# Shaping a minibinder for NADH-quinone oxidoreductase subunit E

The target is NADH-quinone oxidoreductase subunit E from a Gammaproteobacteria bacterium, or possibly one domain of it.

Target sequence: MSMSTSPHDFSNRELKISDKQQALRDGIAPYASQLGGLIRALHWVQHKFGYINPEHYVDIADVFNLSVAEVRGVVSFYHDFRTSPPPKHTIRICQAEACQAQGVRALTEAVEERLNTKMNSQTSDGLIELKAVYCLGLCSLGPSMEINGELIAKATVKDLERVKR

Its site spans helices and loops, mixing nonpolar and aromatic residues such as Leu35, Ile39, Leu66, Val74, Phe77 and Tyr78 with charged Arg40 and Glu70. The binder, a helical protein of 90 residues, faces it mainly with helices 2 and 4.

Starting binder: GGKMKREILKKLFFETIELMEEVAKNGDDKELLEKMFEAMKRFFKLFKEFGVREEDKKEYLKKAEELAKKIKYRRAKIYLGVLYEFIKDV

Computed backbone of the complex, before any changes:
Amino acid sequence: MSMSTSPHDFSNRELKISDKQQALRDGIAPYASQLGGLIRALHWVQHKFGYINPEHYVDIADVFNLSVAEVRGVVSFYHDFRTSPPPKHTIRICQAEACQAQGVRALTEAVEERLNTKMNSQTSDGLIELKAVYCLGLCSLGPSMEINGELIAKATVKDLERVKR
Amino acid sequence: GGKMKREILKKLFFETIELMEEVAKNGDDKELLEKMFEAMKRFFKLFKEFGVREEDKKEYLKKAEELAKKIKYRRAKIYLGVLYEFIKDV
Repeated sequence: MSMSTSPHDFSNRELKISDKQQALRDGIAPYASQLGGLIRALHWVQHKFGYINPEHYVDIADVFNLSVAEVRGVVSFYHDFRTSPPPKHTIRICQAEACQAQGVRALTEAVEERLNTKMNSQTSDGLIELKAVYCLGLCSLGPSMEINGELIAKATVKDLERVKR
Repeated sequence: GGKMKREILKKLFFETIELMEEVAKNGDDKELLEKMFEAMKRFFKLFKEFGVREEDKKEYLKKAEELAKKIKYRRAKIYLGVLYEFIKDV
């Protein structure tokens, strides 16, 4: 008596590793012949899975006929690509020249002090990451910051009160 | 940015393009590939820090597209695509 409730039917379990590999390969294959296709594929992977898991570099490399080292190198060119799951809160501070003219250096130092964390690092509890970003679209209203996707013009360290640990 | 920063960025872009052309001609020359990657890394860093005028961005994208039509070597074309998308996304 086989119920229609096989493990496959009711499981919220993750796809098998081979199923995830195939889904990734199928998703990036269309980009392989495009100018800029590797970067677009990497953005697709990050959007689909939340980050670019290094265990998948071999699959990406195979689809694009590159070495794993070359894929790793390209991923490293972009600070926007994540190779680990994102933390609970993300704070991004614009470091563009226009924002430097608006006093973002002082904001950056105040935020680093308040969080006890350097730019491009995470707090010791792993809950908050602080990232440099270039061009939030608010350069004329700087200094600008983004907290969990919310853009903040004329940002100050007090805006960190929005972050609930 | 200032005129000096704009000139530095332009110089780096065209240096990077020349290296990609040389990679396309010479294939798997390891030293040449390393020079190209270092030029790309420096260009990406300064492109983000200095910012770019829209007219220069258009010029860079047009040059990259023109080169992409000429390059047959797959690896060089992929790296050119990396450069192209970086410029387009910023």

All structures and outcomes here are computed, and none has been checked by experiment. Each variant changes the best binder so far, called the reference, and is compared with it.

## 1. What does isoleucine in place of Ala68 do?

Predicted affinity decreases. Both side chains reach from helix 3 to the target's Leu35, so the larger one adds no partner. Its branched shape may fit less comfortably here, and alanine stays.

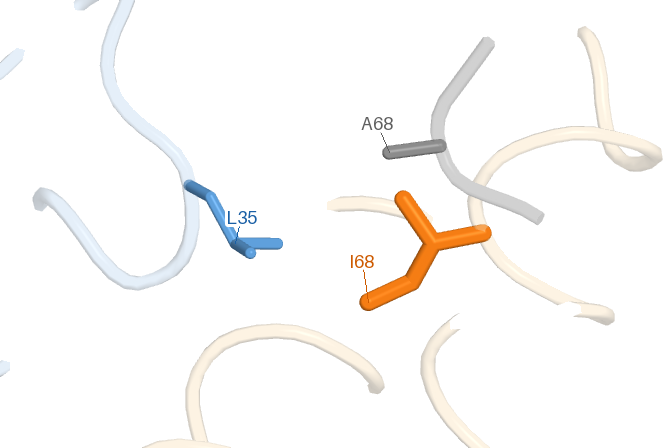
Isoleucine in place of Ala68 beside target Leu35, with the old side chain gray, the new one orange and the target's residues blue. Here and below, any dashes link polar atoms that lie close in one sampled model; only those that persist from model to model count as bonds in the text.

## 2. How does glutamate in place of Lys5 fare?

Predicted affinity is about the same, and the reference stands. Neither residue holds a steady target contact from helix 1, which probably makes the charge reversal unimportant, although some contacts shift along helix 4.

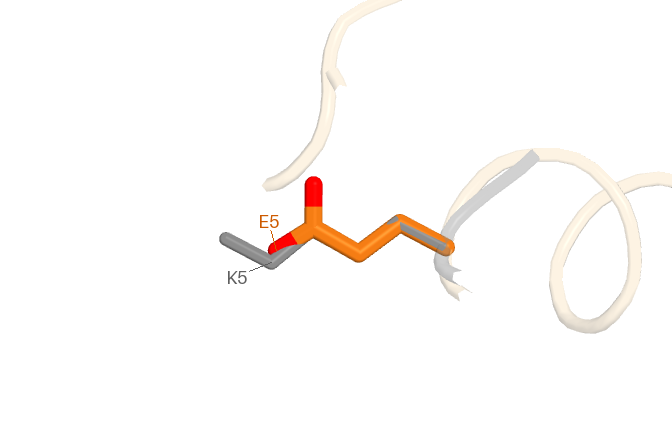
Glutamate in place of Lys5, with the old binder laid onto the new pose and no target residue nearby.

## 3. What comes of arginine in place of Lys48 and phenylalanine in place of Tyr79?

This variant is predicted to bind more tightly and becomes the reference. On helix 2, lysine only grazes the target's His79, whereas arginine rests against it and hydrogen-bonds to the backbone of target Phe77. On helix 4, position 79 gives up its hydrogen bond to target Glu70 but stays against that residue and adds nonpolar Leu66 and Val74. Either change could supply the gain.

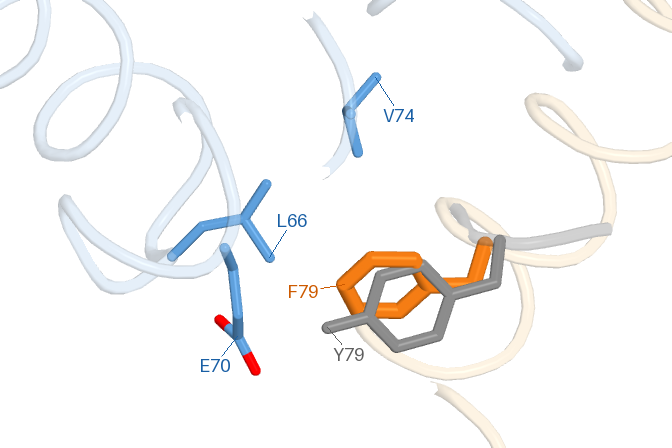
Phenylalanine in place of Tyr79, with target Leu66, Glu70 and Val74.

## 4. What happens with phenylalanine in place of Asp89?

Predicted affinity hardly moves, so aspartate remains. Near the end of helix 4, it brushes the target's Tyr78, while the new ring finds no lasting partner.

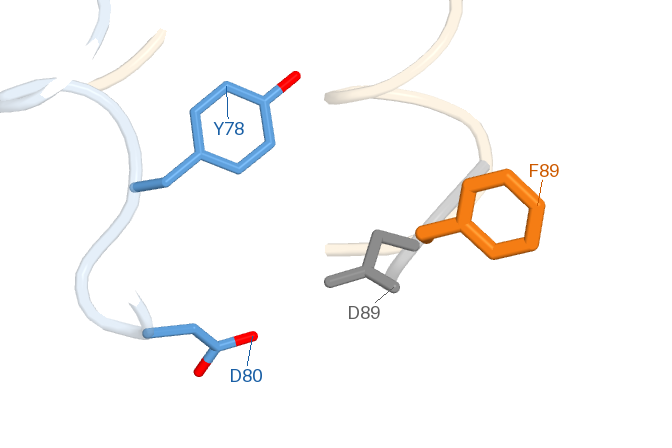
Phenylalanine in place of Asp89, with target Tyr78 and Asp80.

## 5. How do proline in place of Arg53 and methionine in place of Glu85 fare?

Predicted affinity increases, and both changes carry forward. On helix 4, methionine keeps glutamate's contacts with the target's Gly36 and Ile39 and trades a salt bridge with Arg40 for packing against it. A flexible nonpolar chain may suit this patch better. Position 53 lies in a loop without steady target contact, but proline could contribute indirectly.

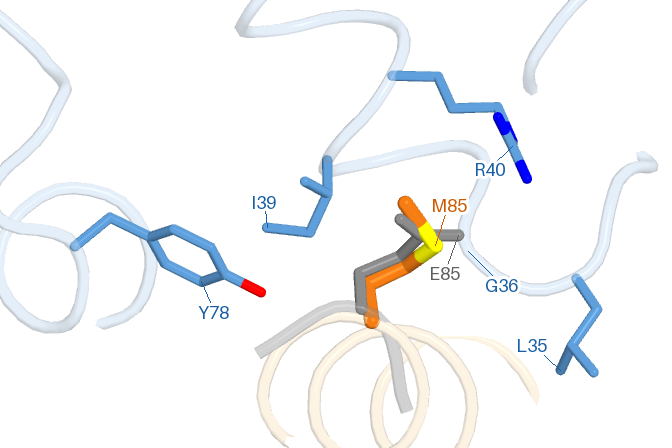
Methionine in place of Glu85, with target Gly36, Ile39 and Arg40.

## 6. What about arginine in place of Phe79 and threonine in place of Met85?

The variant is predicted to bind far more weakly and is dropped. It cannot be placed reliably on the target, so its contacts are unknown. Arginine might bring charge against the target's Leu66 and Val74, and threonine might fall short of Ile39 and Arg40.

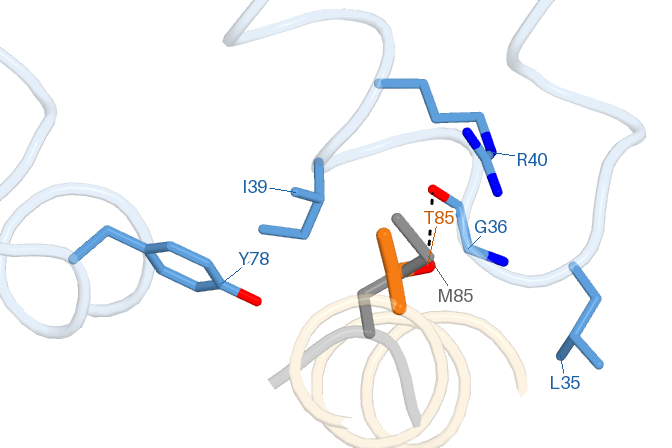
Threonine in place of Met85, with target Gly36, Ile39 and Arg40.

## 7. What does alanine in place of Arg75 do?

Predicted affinity decreases, so arginine stays. From helix 4 it lies against the target's Glu70 and forms a salt bridge, while alanine merely skims Leu66. The missing charge pair is a likely cause, though the binder's Arg48 also loses its hydrogen bond.

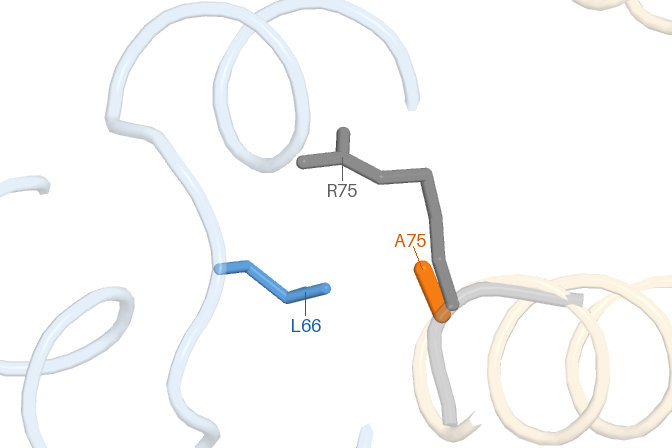
Alanine in place of Arg75 near target Leu66, with the old binder laid onto the new pose.

## 8. What follows from methionine in place of Val82 and leucine in place of Phe86?

Predicted affinity decreases sharply, and neither helix 4 change is kept. Methionine retains valine's contacts and also presses against the target's Phe77 and Tyr78. Leucine scarcely reaches Tyr78, losing phenylalanine's packing and backbone hydrogen bond. The binder's Arg48 and Phe79 lose contacts too. Crowding at 82, the missing ring at 86, or both could be responsible.

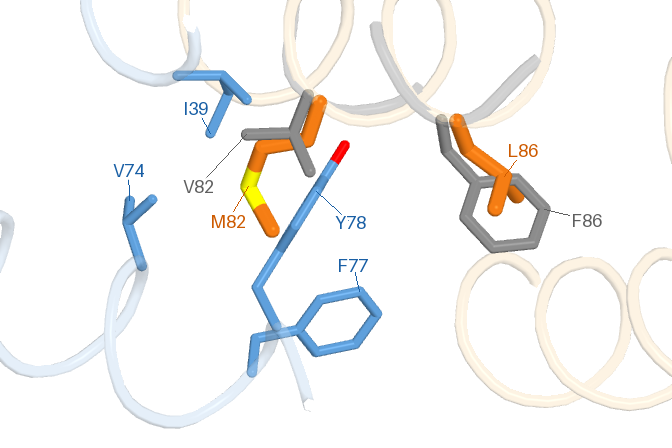
Methionine in place of Val82 and leucine in place of Phe86 near target Ile39, Val74, Phe77 and Tyr78, with the old binder overlaid.

## 9. How does arginine in place of Ile78 fare?

It is predicted to bind more weakly, and the reference holds. Isoleucine on helix 4 nestles against the target's Leu38, Phe64 and Leu66. Arginine loses Leu38 and hydrogen-bonds to the backbones of Ala32 and Phe64, while the binder's Arg74 lets go of Phe64. The new bonds apparently fail to repay those losses.

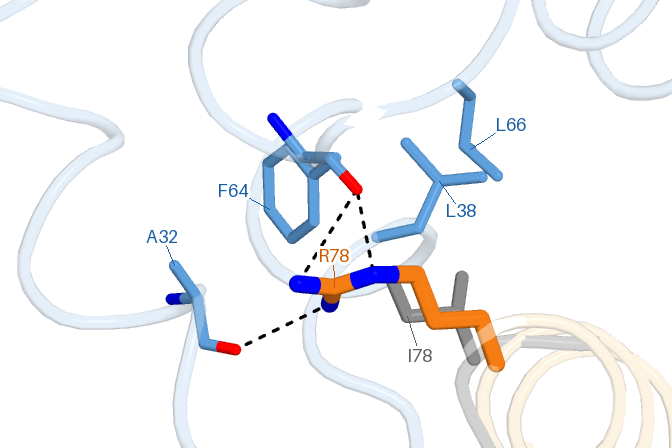
Arginine in place of Ile78, with target Ala32, Leu38, Phe64 and Leu66.

## 10. What about isoleucine in place of Leu33 and alanine in place of Val82?

Predicted affinity decreases, and the pair is set aside. Position 33 on helix 2 only grazes the target's Glu70 either way. At 82, alanine keeps target Ile39 and the backbone hydrogen bond to Tyr78 but loses Val74. That gap is a plausible cause, though the change is not tested alone.

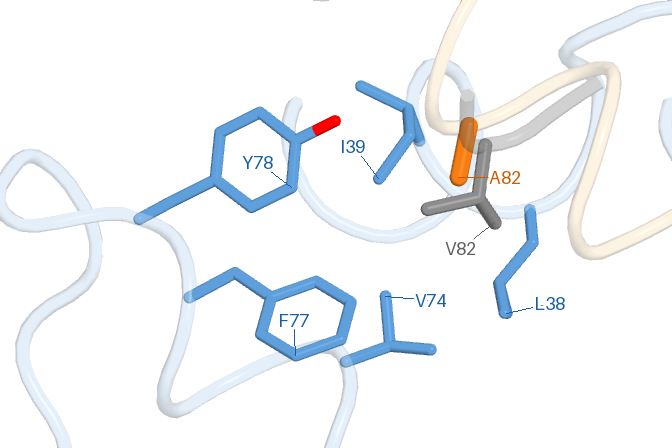
Alanine in place of Val82, with target Ile39, Val74 and Tyr78.

## 11. What comes of isoleucine in place of Lys77 and histidine in place of Gly81?

This variant is predicted to bind much more weakly and is discarded. On helix 4, isoleucine loses lysine's faint contact with the target's Leu35, while histidine presses on Leu35 and Gly36, which glycine only brushes. The binder's Ala68 and Tyr84 both lose Leu35, suggesting that histidine wedges the surfaces apart.

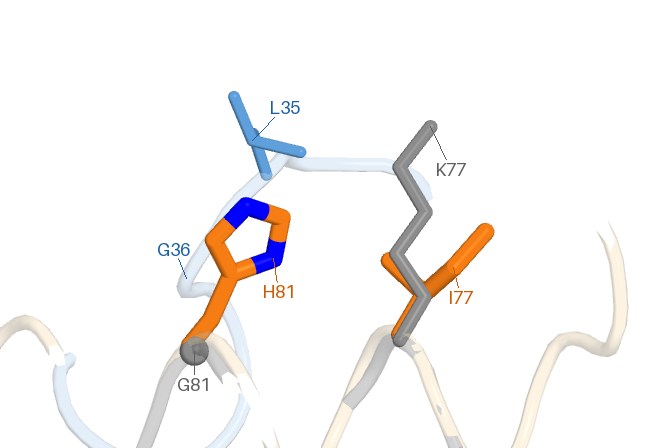
Isoleucine in place of Lys77 and histidine in place of Gly81 near target Leu35 and Gly36, with the old binder overlaid.

## 12. What happens with glutamine in place of Arg75 and leucine in place of Val82?

Predicted affinity decreases greatly, leaving the reference unchanged. No dependable bound arrangement emerges, so contacts cannot explain the result. Neutral glutamine cannot form the salt bridge to the target's Glu70, and leucine may overfill the space by Ile39 and Val74.

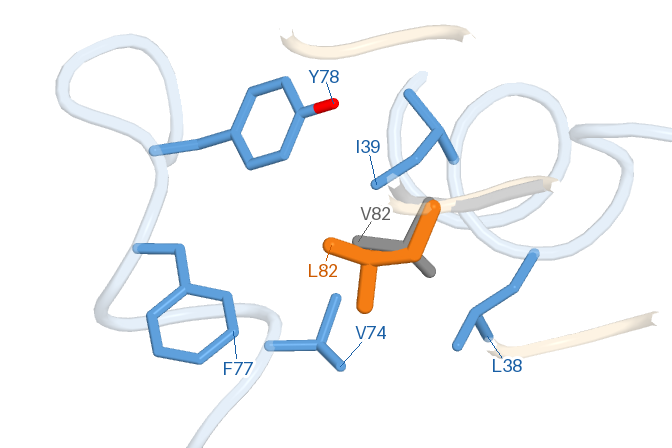
Leucine in place of Val82 near target Ile39, Val74 and Tyr78, with the variant laid onto the reference pose.

## 13. What does phenylalanine in place of Lys77 do?

The variant is predicted to bind more tightly and becomes the reference. Where lysine hardly meets the target's Leu35, the ring lies against both Gln34 and Leu35. Its broad face probably covers this loop in a way that the shorter isoleucine tried earlier cannot.

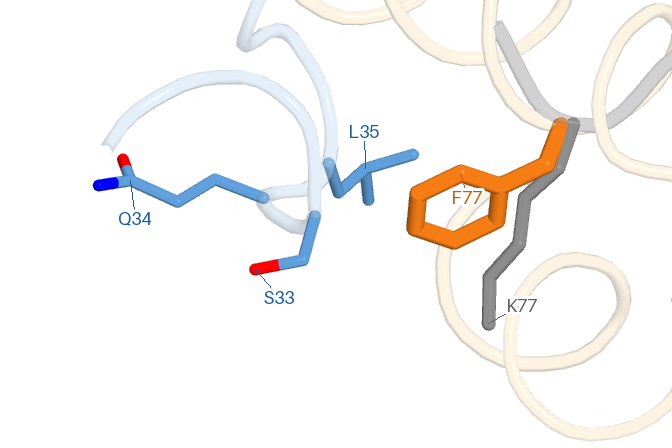
Phenylalanine in place of Lys77, with target Ser33, Gln34 and Leu35.

## 14. How do tyrosine in place of Arg48 and tryptophan in place of the binder's Phe77 fare?

Predicted affinity stays roughly level, and neither is adopted. Tyrosine moves the hydrogen bond from the backbone of target Phe77 to that of His79 and reaches Tyr134. Tryptophan adds target Ser33. Among other shifts, the binder's Arg74 and Ile78 stop packing against target Phe64, so gains and losses may cancel.

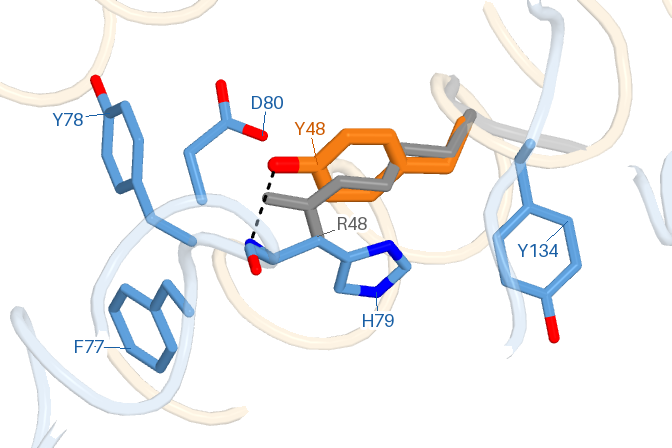
Tyrosine in place of Arg48 near target Phe77, His79 and Tyr134, with the old binder overlaid.

## 15. What follows from lysine in place of Arg74?

Predicted affinity is essentially unchanged, and arginine is retained. From helix 4 it hydrogen-bonds to the backbones of the target's Val63 and Phe64, which lysine only brushes. Those bonds seem to contribute little overall.

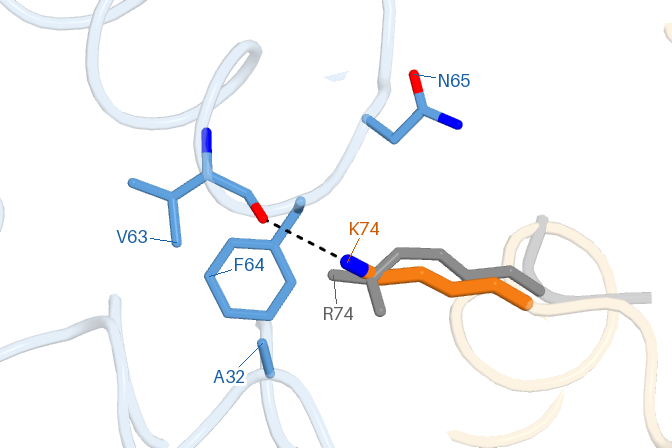
Lysine in place of Arg74, with target Ala32, Val63 and Phe64.

## 16. What about tyrosine in place of Phe47 and valine in place of Ile78?

The variant is predicted to bind about as tightly as the reference, which stands. Position 47 on helix 2 has no steady target contact with either ring. Valine still meets the target's Leu38, Phe64 and Leu66, suggesting that a smaller nonpolar residue suffices.

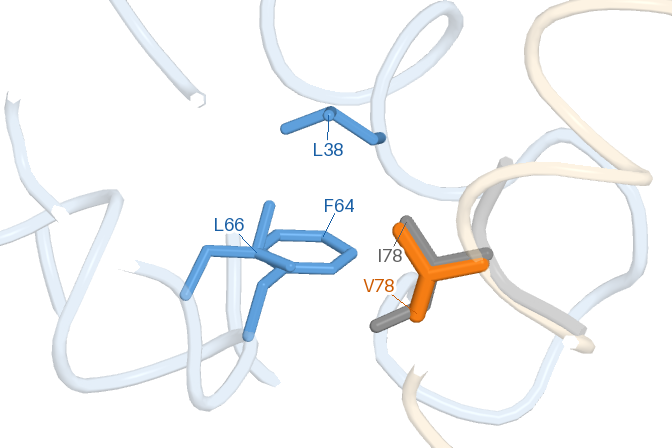
Valine in place of Ile78, with target Leu38, Phe64 and Leu66.

## The design and its lessons

The best design is variant 13, predicted to bind far more tightly than the start, with a confidently modelled interface. It carries the new residues Arg48, Pro53, Phe77, Phe79 and Met85.

Final binder: GGKMKREILKKLFFETIELMEEVAKNGDDKELLEKMFEAMKRFFKLFREFGVPEEDKKEYLKKAEELAKKIKYRRAFIFLGVLYMFIKDV

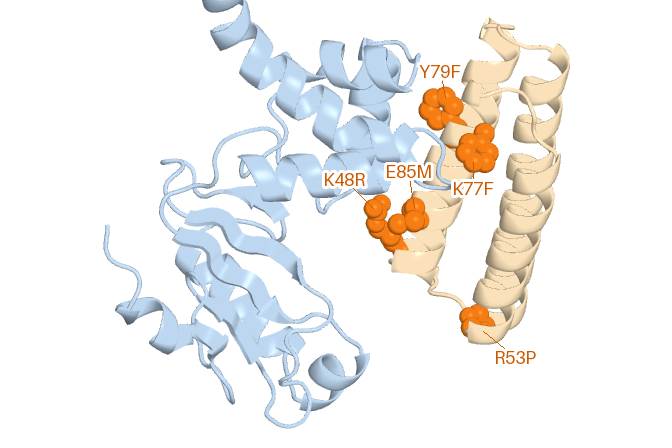
The final complex, with the target pale blue, the binder pale orange and side chains that differ from the start as orange spheres.

The predictions favor a largely nonpolar face on helix 4. That means an aromatic ring at 77 for the target's Gln34 and Leu35, and isoleucine or valine at 78 for its Leu38, Phe64 and Leu66. Paired changes suggest, less certainly, phenylalanine at 79 and 86, valine at 82 and methionine at 85. On helix 2, the binder's Phe37, Lys41 and Phe44 meet the target's Phe77, though no variant tests them.

Among polar residues, the predictions favor the binder's Arg75 opposite the target's Glu70, and perhaps a long hydrogen-bond donor at 48. They argue against branched bulk at 68, arginine at 78 and, with the same doubt about paired changes, charge at 79, bulk in place of Gly81 or any resizing of Val82.